# Fitting a nanobody to a ferredoxin surface

A surface that mixes acidic side chains, exposed backbone and small hydrophobic patches poses a chemical problem: a binder must cover the nonpolar parts while replacing the water it strips from the polar ones. Our target, the ferredoxin subunit of a non-heme iron oxygenase from a Chloroflexaceae bacterium, presents such a site. All structures and binding outcomes here are in silico predictions, with designs judged by a model's interface score.

Target sequence: MSPVRVASVADVPEGSAHTVEVNGHTIVIVHAGGAFYALDNTCSHADASLGEGEVDSDEMTIECPLHGSLFSLETGKPRTLPAYEPVATYPVTIENGELFVEYSD

Starting nanobody: QVQLVESGGALVQPGGSLRLSCAASGFTIKNQNVRWYRQAPGKEREWVAGMQDNGIYPSYEDSVKGRFTISRDDARNTVYLQMNSLKPEDTAVYYCNVQLIDPYWGQGTQVTVSS

Numbering is sequential along each chain, not an antibody scheme. Mutations are in the binder, and each variant is built on and compared with the incumbent, the best design so far.

## Y57F/Q99F/I101D

This variant is predicted to be helpful and becomes the incumbent. In CDR2, Y57 lies against target V9 and I94, while F57 keeps only V9. In CDR3, Q99 hydrogen-bonds to target E74; F99 gives up that bond but covers both E74 and T75. I101 grazes target T75, whereas D101 has no stable contact. Broader packing at 99 may contribute, but no mutation is isolated.

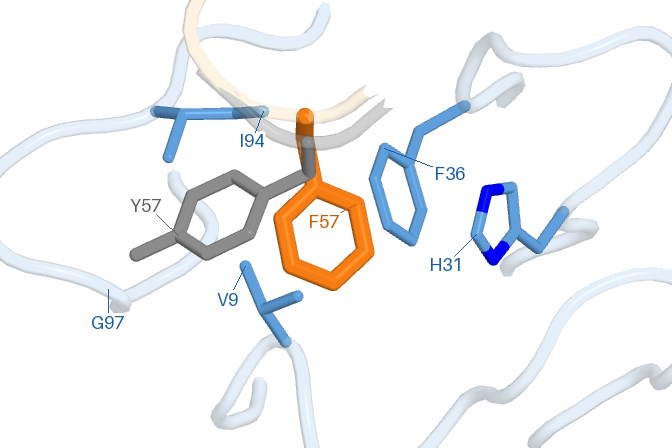
Y57F, with the old side chain in gray, the new one in orange, and target V9, H31, F36 and I94 in blue. Throughout, dashed lines are the polar contacts of just the one model drawn; the text goes by what most predictions agree on, which may be fewer bonds.

## R35T/G50D/Q52L

These mutations are expected to hurt badly. The incumbent's R35, in CDR1, forms a salt bridge with target E74 and hydrogen-bonds to target Y37 and the G33 backbone. In CDR2, G50 skims target G33 and G34, while Q52 bonds to the backbone of target G34 and F36. The variant cannot be placed reliably. Lost polar partners or crowding at 50 could be responsible.

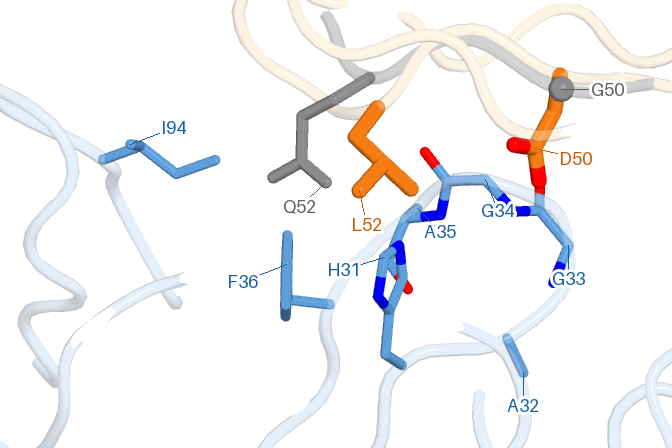
Q52L and G50D, overlaid on the incumbent's pose, near target G33, G34, F36 and I94.

## R35G

By the score, R35G is far inferior. Glycine removes the guanidinium group that links target E74, Y37 and G33, and no credible complex emerges. Because this mutation stands alone, it is good evidence that the arginine anchors the modelled interface.

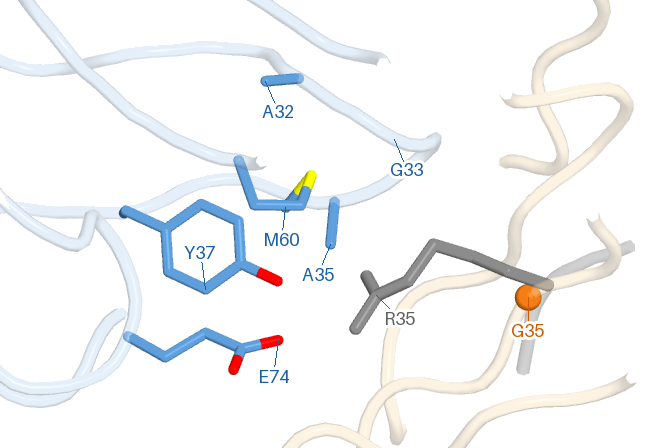
R35G near target G33, Y37, M60 and E74.

## R35Y/G50S

The pair is predicted to be very harmful, leaving the binding geometry uncertain. Tyrosine offers bulk and a hydroxyl, but no positive charge for target E74. Serine adds a side chain beside target G33 and G34, though losing arginine may be explanation enough.

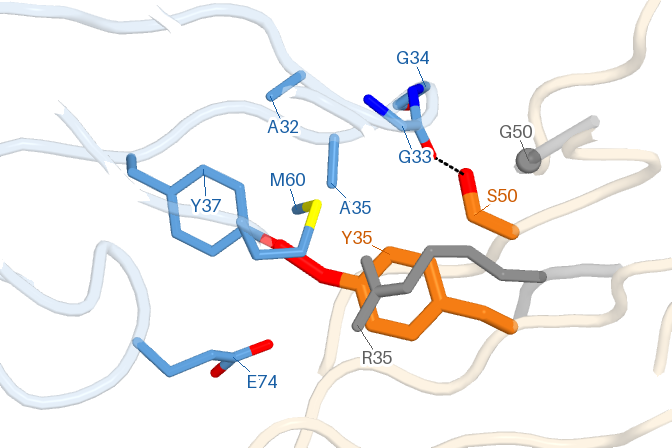
R35Y and G50S near target G33, G34, Y37 and E74.

## D53P/N54G/F57Y

This CDR2 variant is inferior by the score. Position 53 stays off the target, glycine loses N54's light touch on target I94, and Y57 adds I94 to its V9 contact. Elsewhere, binder Q52 loses its backbone bond to target G34, and binder F99 leaves T75. Proline and glycine may reshape the loop, so the tyrosine cannot be singled out.

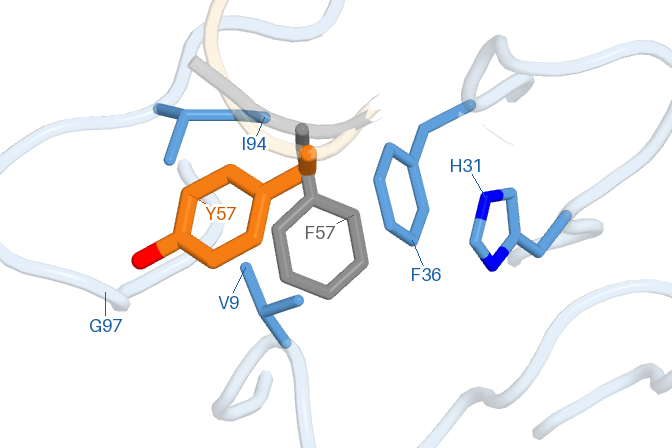
F57Y near target V9, H31, F36 and I94.

## R35M/F99H

Here the mutations are expected to hurt severely, and the model finds no dependable arrangement. Methionine is long and flexible like arginine, but cannot form the salt bridge to target E74. Histidine also replaces the phenyl ring over target E74 and T75, so both changes disturb the same neighborhood.

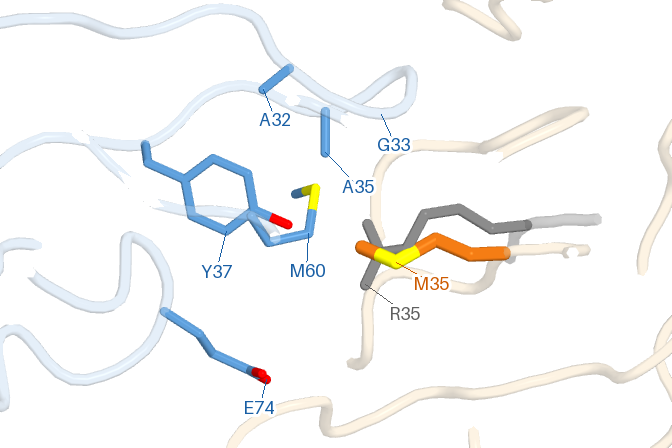
R35M near target G33, Y37, M60 and E74.

## S59R

S59R is predicted to be strongly harmful. The small S59, in CDR2, hydrogen-bonds to target E14 and H31. Arginine might seem a natural partner for that glutamate, yet the complex becomes uncertain. The likely lesson is that complementary charge cannot compensate for excess length where a hydroxyl already reaches its partners.

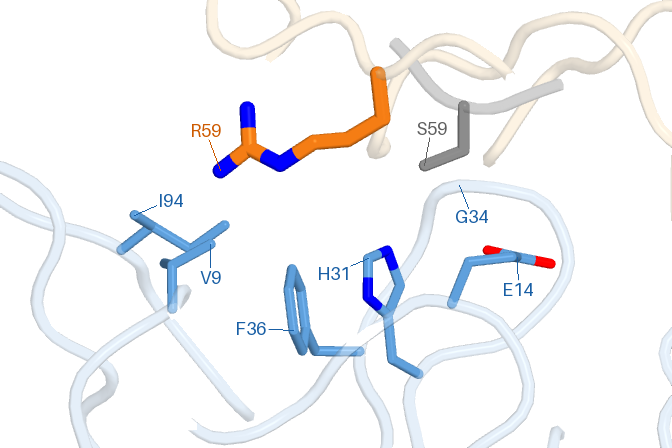
S59R near target E14, H31, G34 and F36.

## N54D/F57M

The prediction is that this pair is harmless, with no gain, so the incumbent stays. D54 brushes target I94 as asparagine does, and M57 takes over phenylalanine's contact with target V9. That patch seems to accept a hydrophobic partner without requiring a ring.

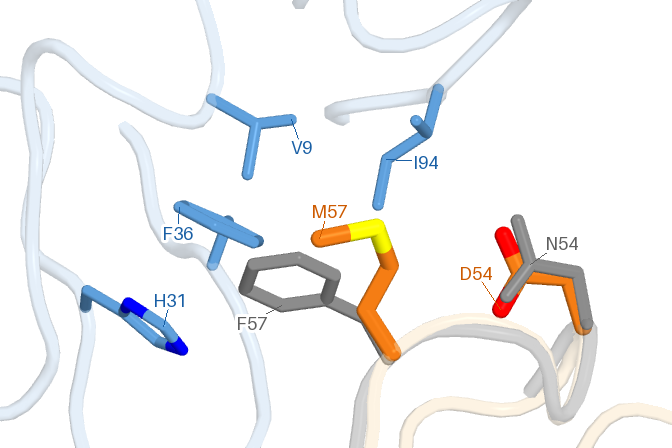
F57M and N54D near target V9, H31, F36 and I94.

## R35K/F99I

This variant scores as far inferior and yields no trustworthy complex. Lysine keeps the positive charge, but its amine may not span target E74, Y37 and G33 as a flat guanidinium does. Branched isoleucine simultaneously replaces the ring over target E74 and T75, which clouds the attribution.

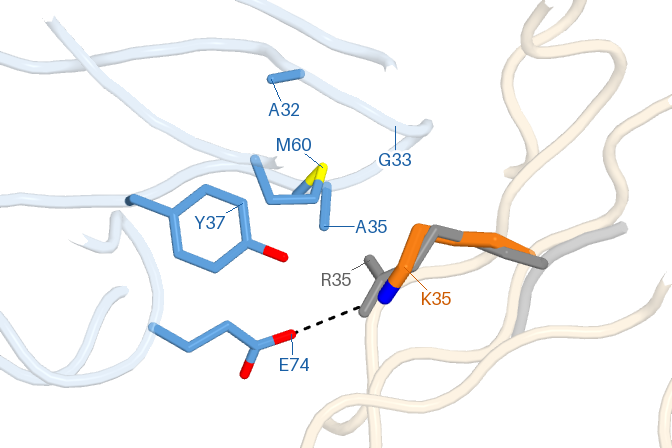
R35K near target G33, Y37, M60 and E74.

## P103D

P103D is expected to help and is carried forward. The CDR3 proline has no lasting target contact, while aspartate brings a negative charge near target E74, which would ordinarily repel it. The contacts do not explain the gain; a change in loop conformation is one possibility.

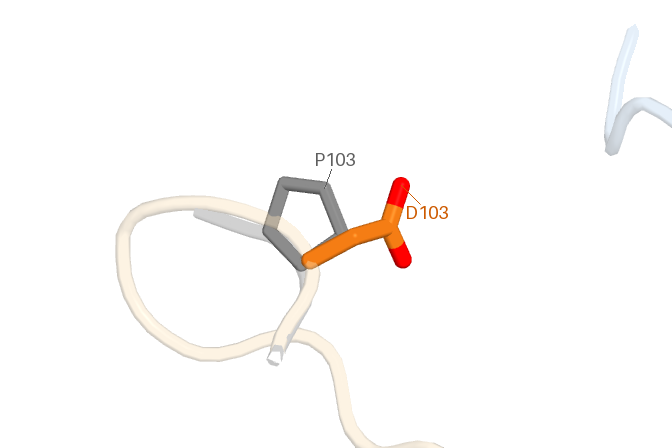
P103D, with no target residue close enough to be drawn.

## S59Y/F99N

Together these mutations are predicted to be harmful. Y59 trades serine's hydrogen bonds to target E14 and H31 for packing against H31, G34 and F36. N99 keeps target E74 but loses T75. The surroundings shift too: binder W47 gains contacts with target G33 and G34, binder Q52 exchanges its bond to G34 for one to V92, and binder F57 leaves V9. The new contacts apparently fail to repay those lost.

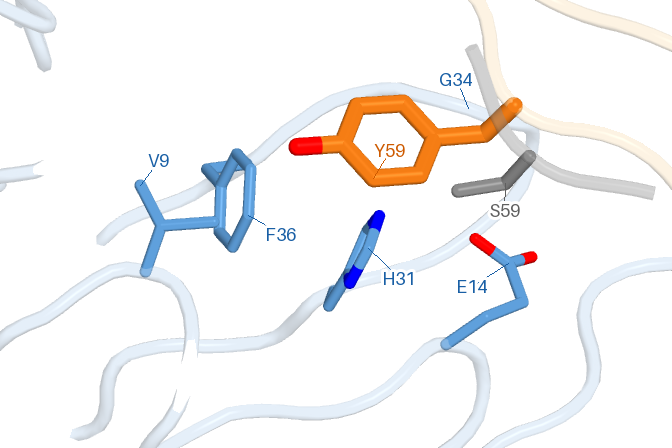
S59Y near target E14, H31, G34 and F36.

## G55S/P58A

This variant is superior by the score and takes over as incumbent. S55 just reaches target I94, which glycine does not, and position 58 remains out of contact. Their neighbors gain more: binder F57 now meets target H31 and F36, and binder Q52 bonds to the backbone of target V92. Replacing a glycine and a proline changes backbone preferences, which may seat CDR2 more closely.

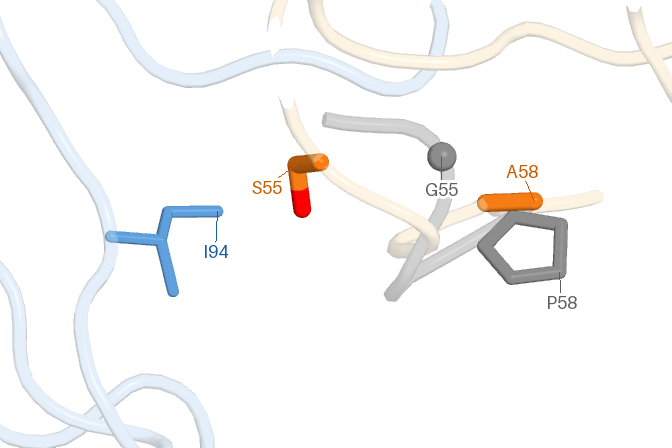
G55S and P58A near target I94.

## R35K/G50S

The combination is expected to hurt greatly, and its placement is unreliable. In this incumbent, R35 rests against target G33 and M60 while bonding to Y37 and E74. Lysine again fares poorly, now with F99 intact, which suggests that charge alone is insufficient. Crowding of target G33 and G34 by S50 remains an alternative.

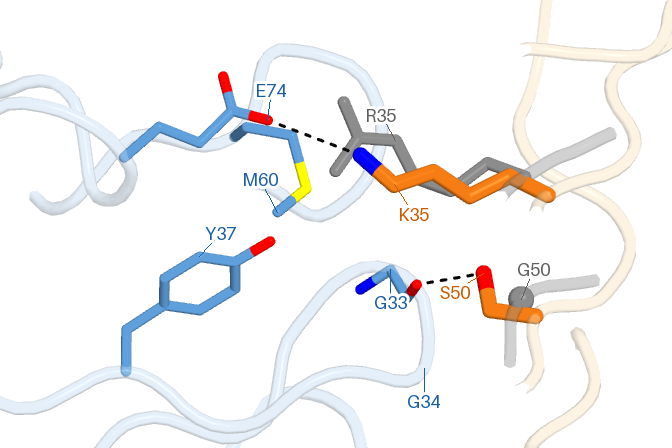
R35K and G50S near target G33, G34, Y37, M60 and E74.

## S59K/F99Q

By the score this pair is much inferior, with no convincing complex. Lysine removes the hydroxyl that serves target E14 and H31, and glutamine removes the ring over target E74 and T75. Since the starting design accommodates Q99, suspicion falls mainly on the long side chain at 59.

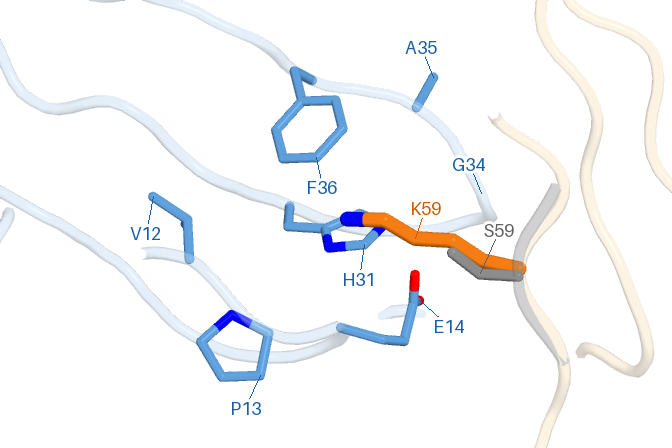
S59K, overlaid on the incumbent's pose, near target E14, H31, G34 and F36.

## N33P/D102E

These mutations are predicted to be harmless but no better, and are not kept. In CDR1, P33 preserves asparagine's contact with target A35 but cannot hydrogen-bond to target Y37. Position 102 stays clear of the target, and binder S59 loses its bond to target H31. Neither hydrogen bond appears essential here.

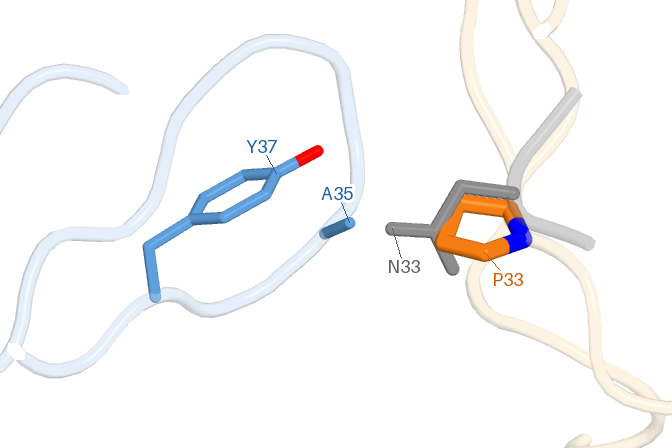
N33P near target A35 and Y37.

## Q32Y/I56D

This pair is expected to help and gives a new incumbent. Neither position 32 in CDR1 nor 56 in CDR2 holds a target contact before or after, and binder Q52 loses its bonds to the backbone of target G34 and V92. The contacts leave the improvement unexplained.

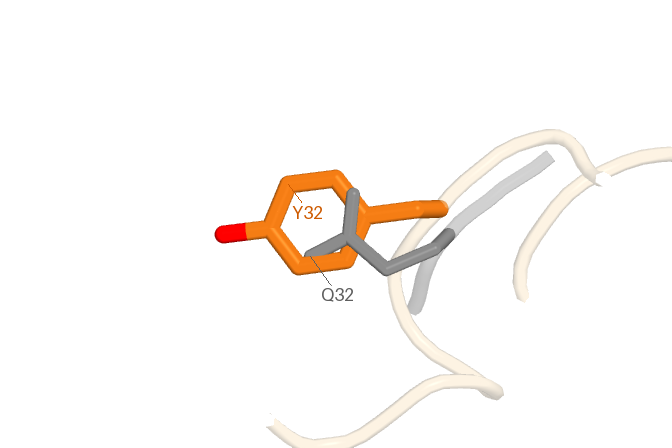
Q32Y, with no target residue close enough to be drawn.

## What the target wants

The best design carries Q32Y/G55S/I56D/Y57F/P58A/Q99F/I101D/P103D. It is predicted to be far superior to the start, with a confidently modelled interface.

Final nanobody: QVQLVESGGALVQPGGSLRLSCAASGFTIKNYNVRWYRQAPGKEREWVAGMQDNSDFASYEDSVKGRFTISRDDARNTVYLQMNSLKPEDTAVYYCNVFLDDDYWGQGTQVTVSS

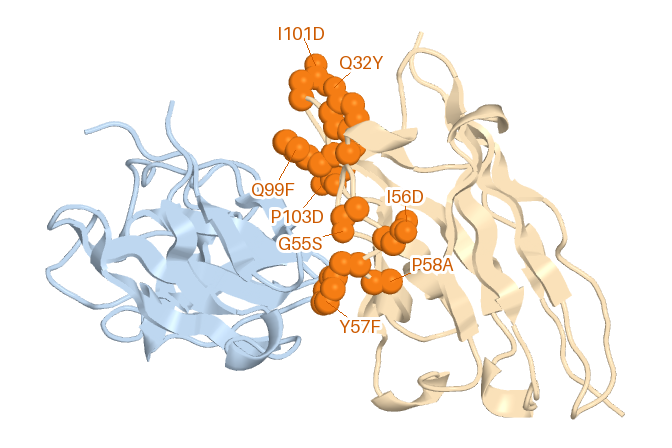
The final complex, with the target in pale blue, the binder in pale orange, and side chains that differ from the start as orange spheres.

The predictions favor two polar anchors on the binder: arginine at 35 for target E74 and Y37, and a small serine at 59 for target E14 and H31. Around them they favor nonpolar cover, with F57 against target V9, H31, F36 and I94, and F99 over target E74 and T75. Methionine also appears tolerable at 57.

Binder Q52 bonds to the backbone of target F36 and lies against A35 and I94, while binder N33 meets target A35 and Y37 but seems more negotiable. The framework contributes through binder Y37 and W47, which engage target S57 and D58, though neither is tested by mutation.

The predictions argue against replacing R35 or putting a long or bulky residue at 59. Keeping G50 is prudent, although it is never changed alone. Loop positions with little direct contact are worth exploring, since several predicted gains arise there.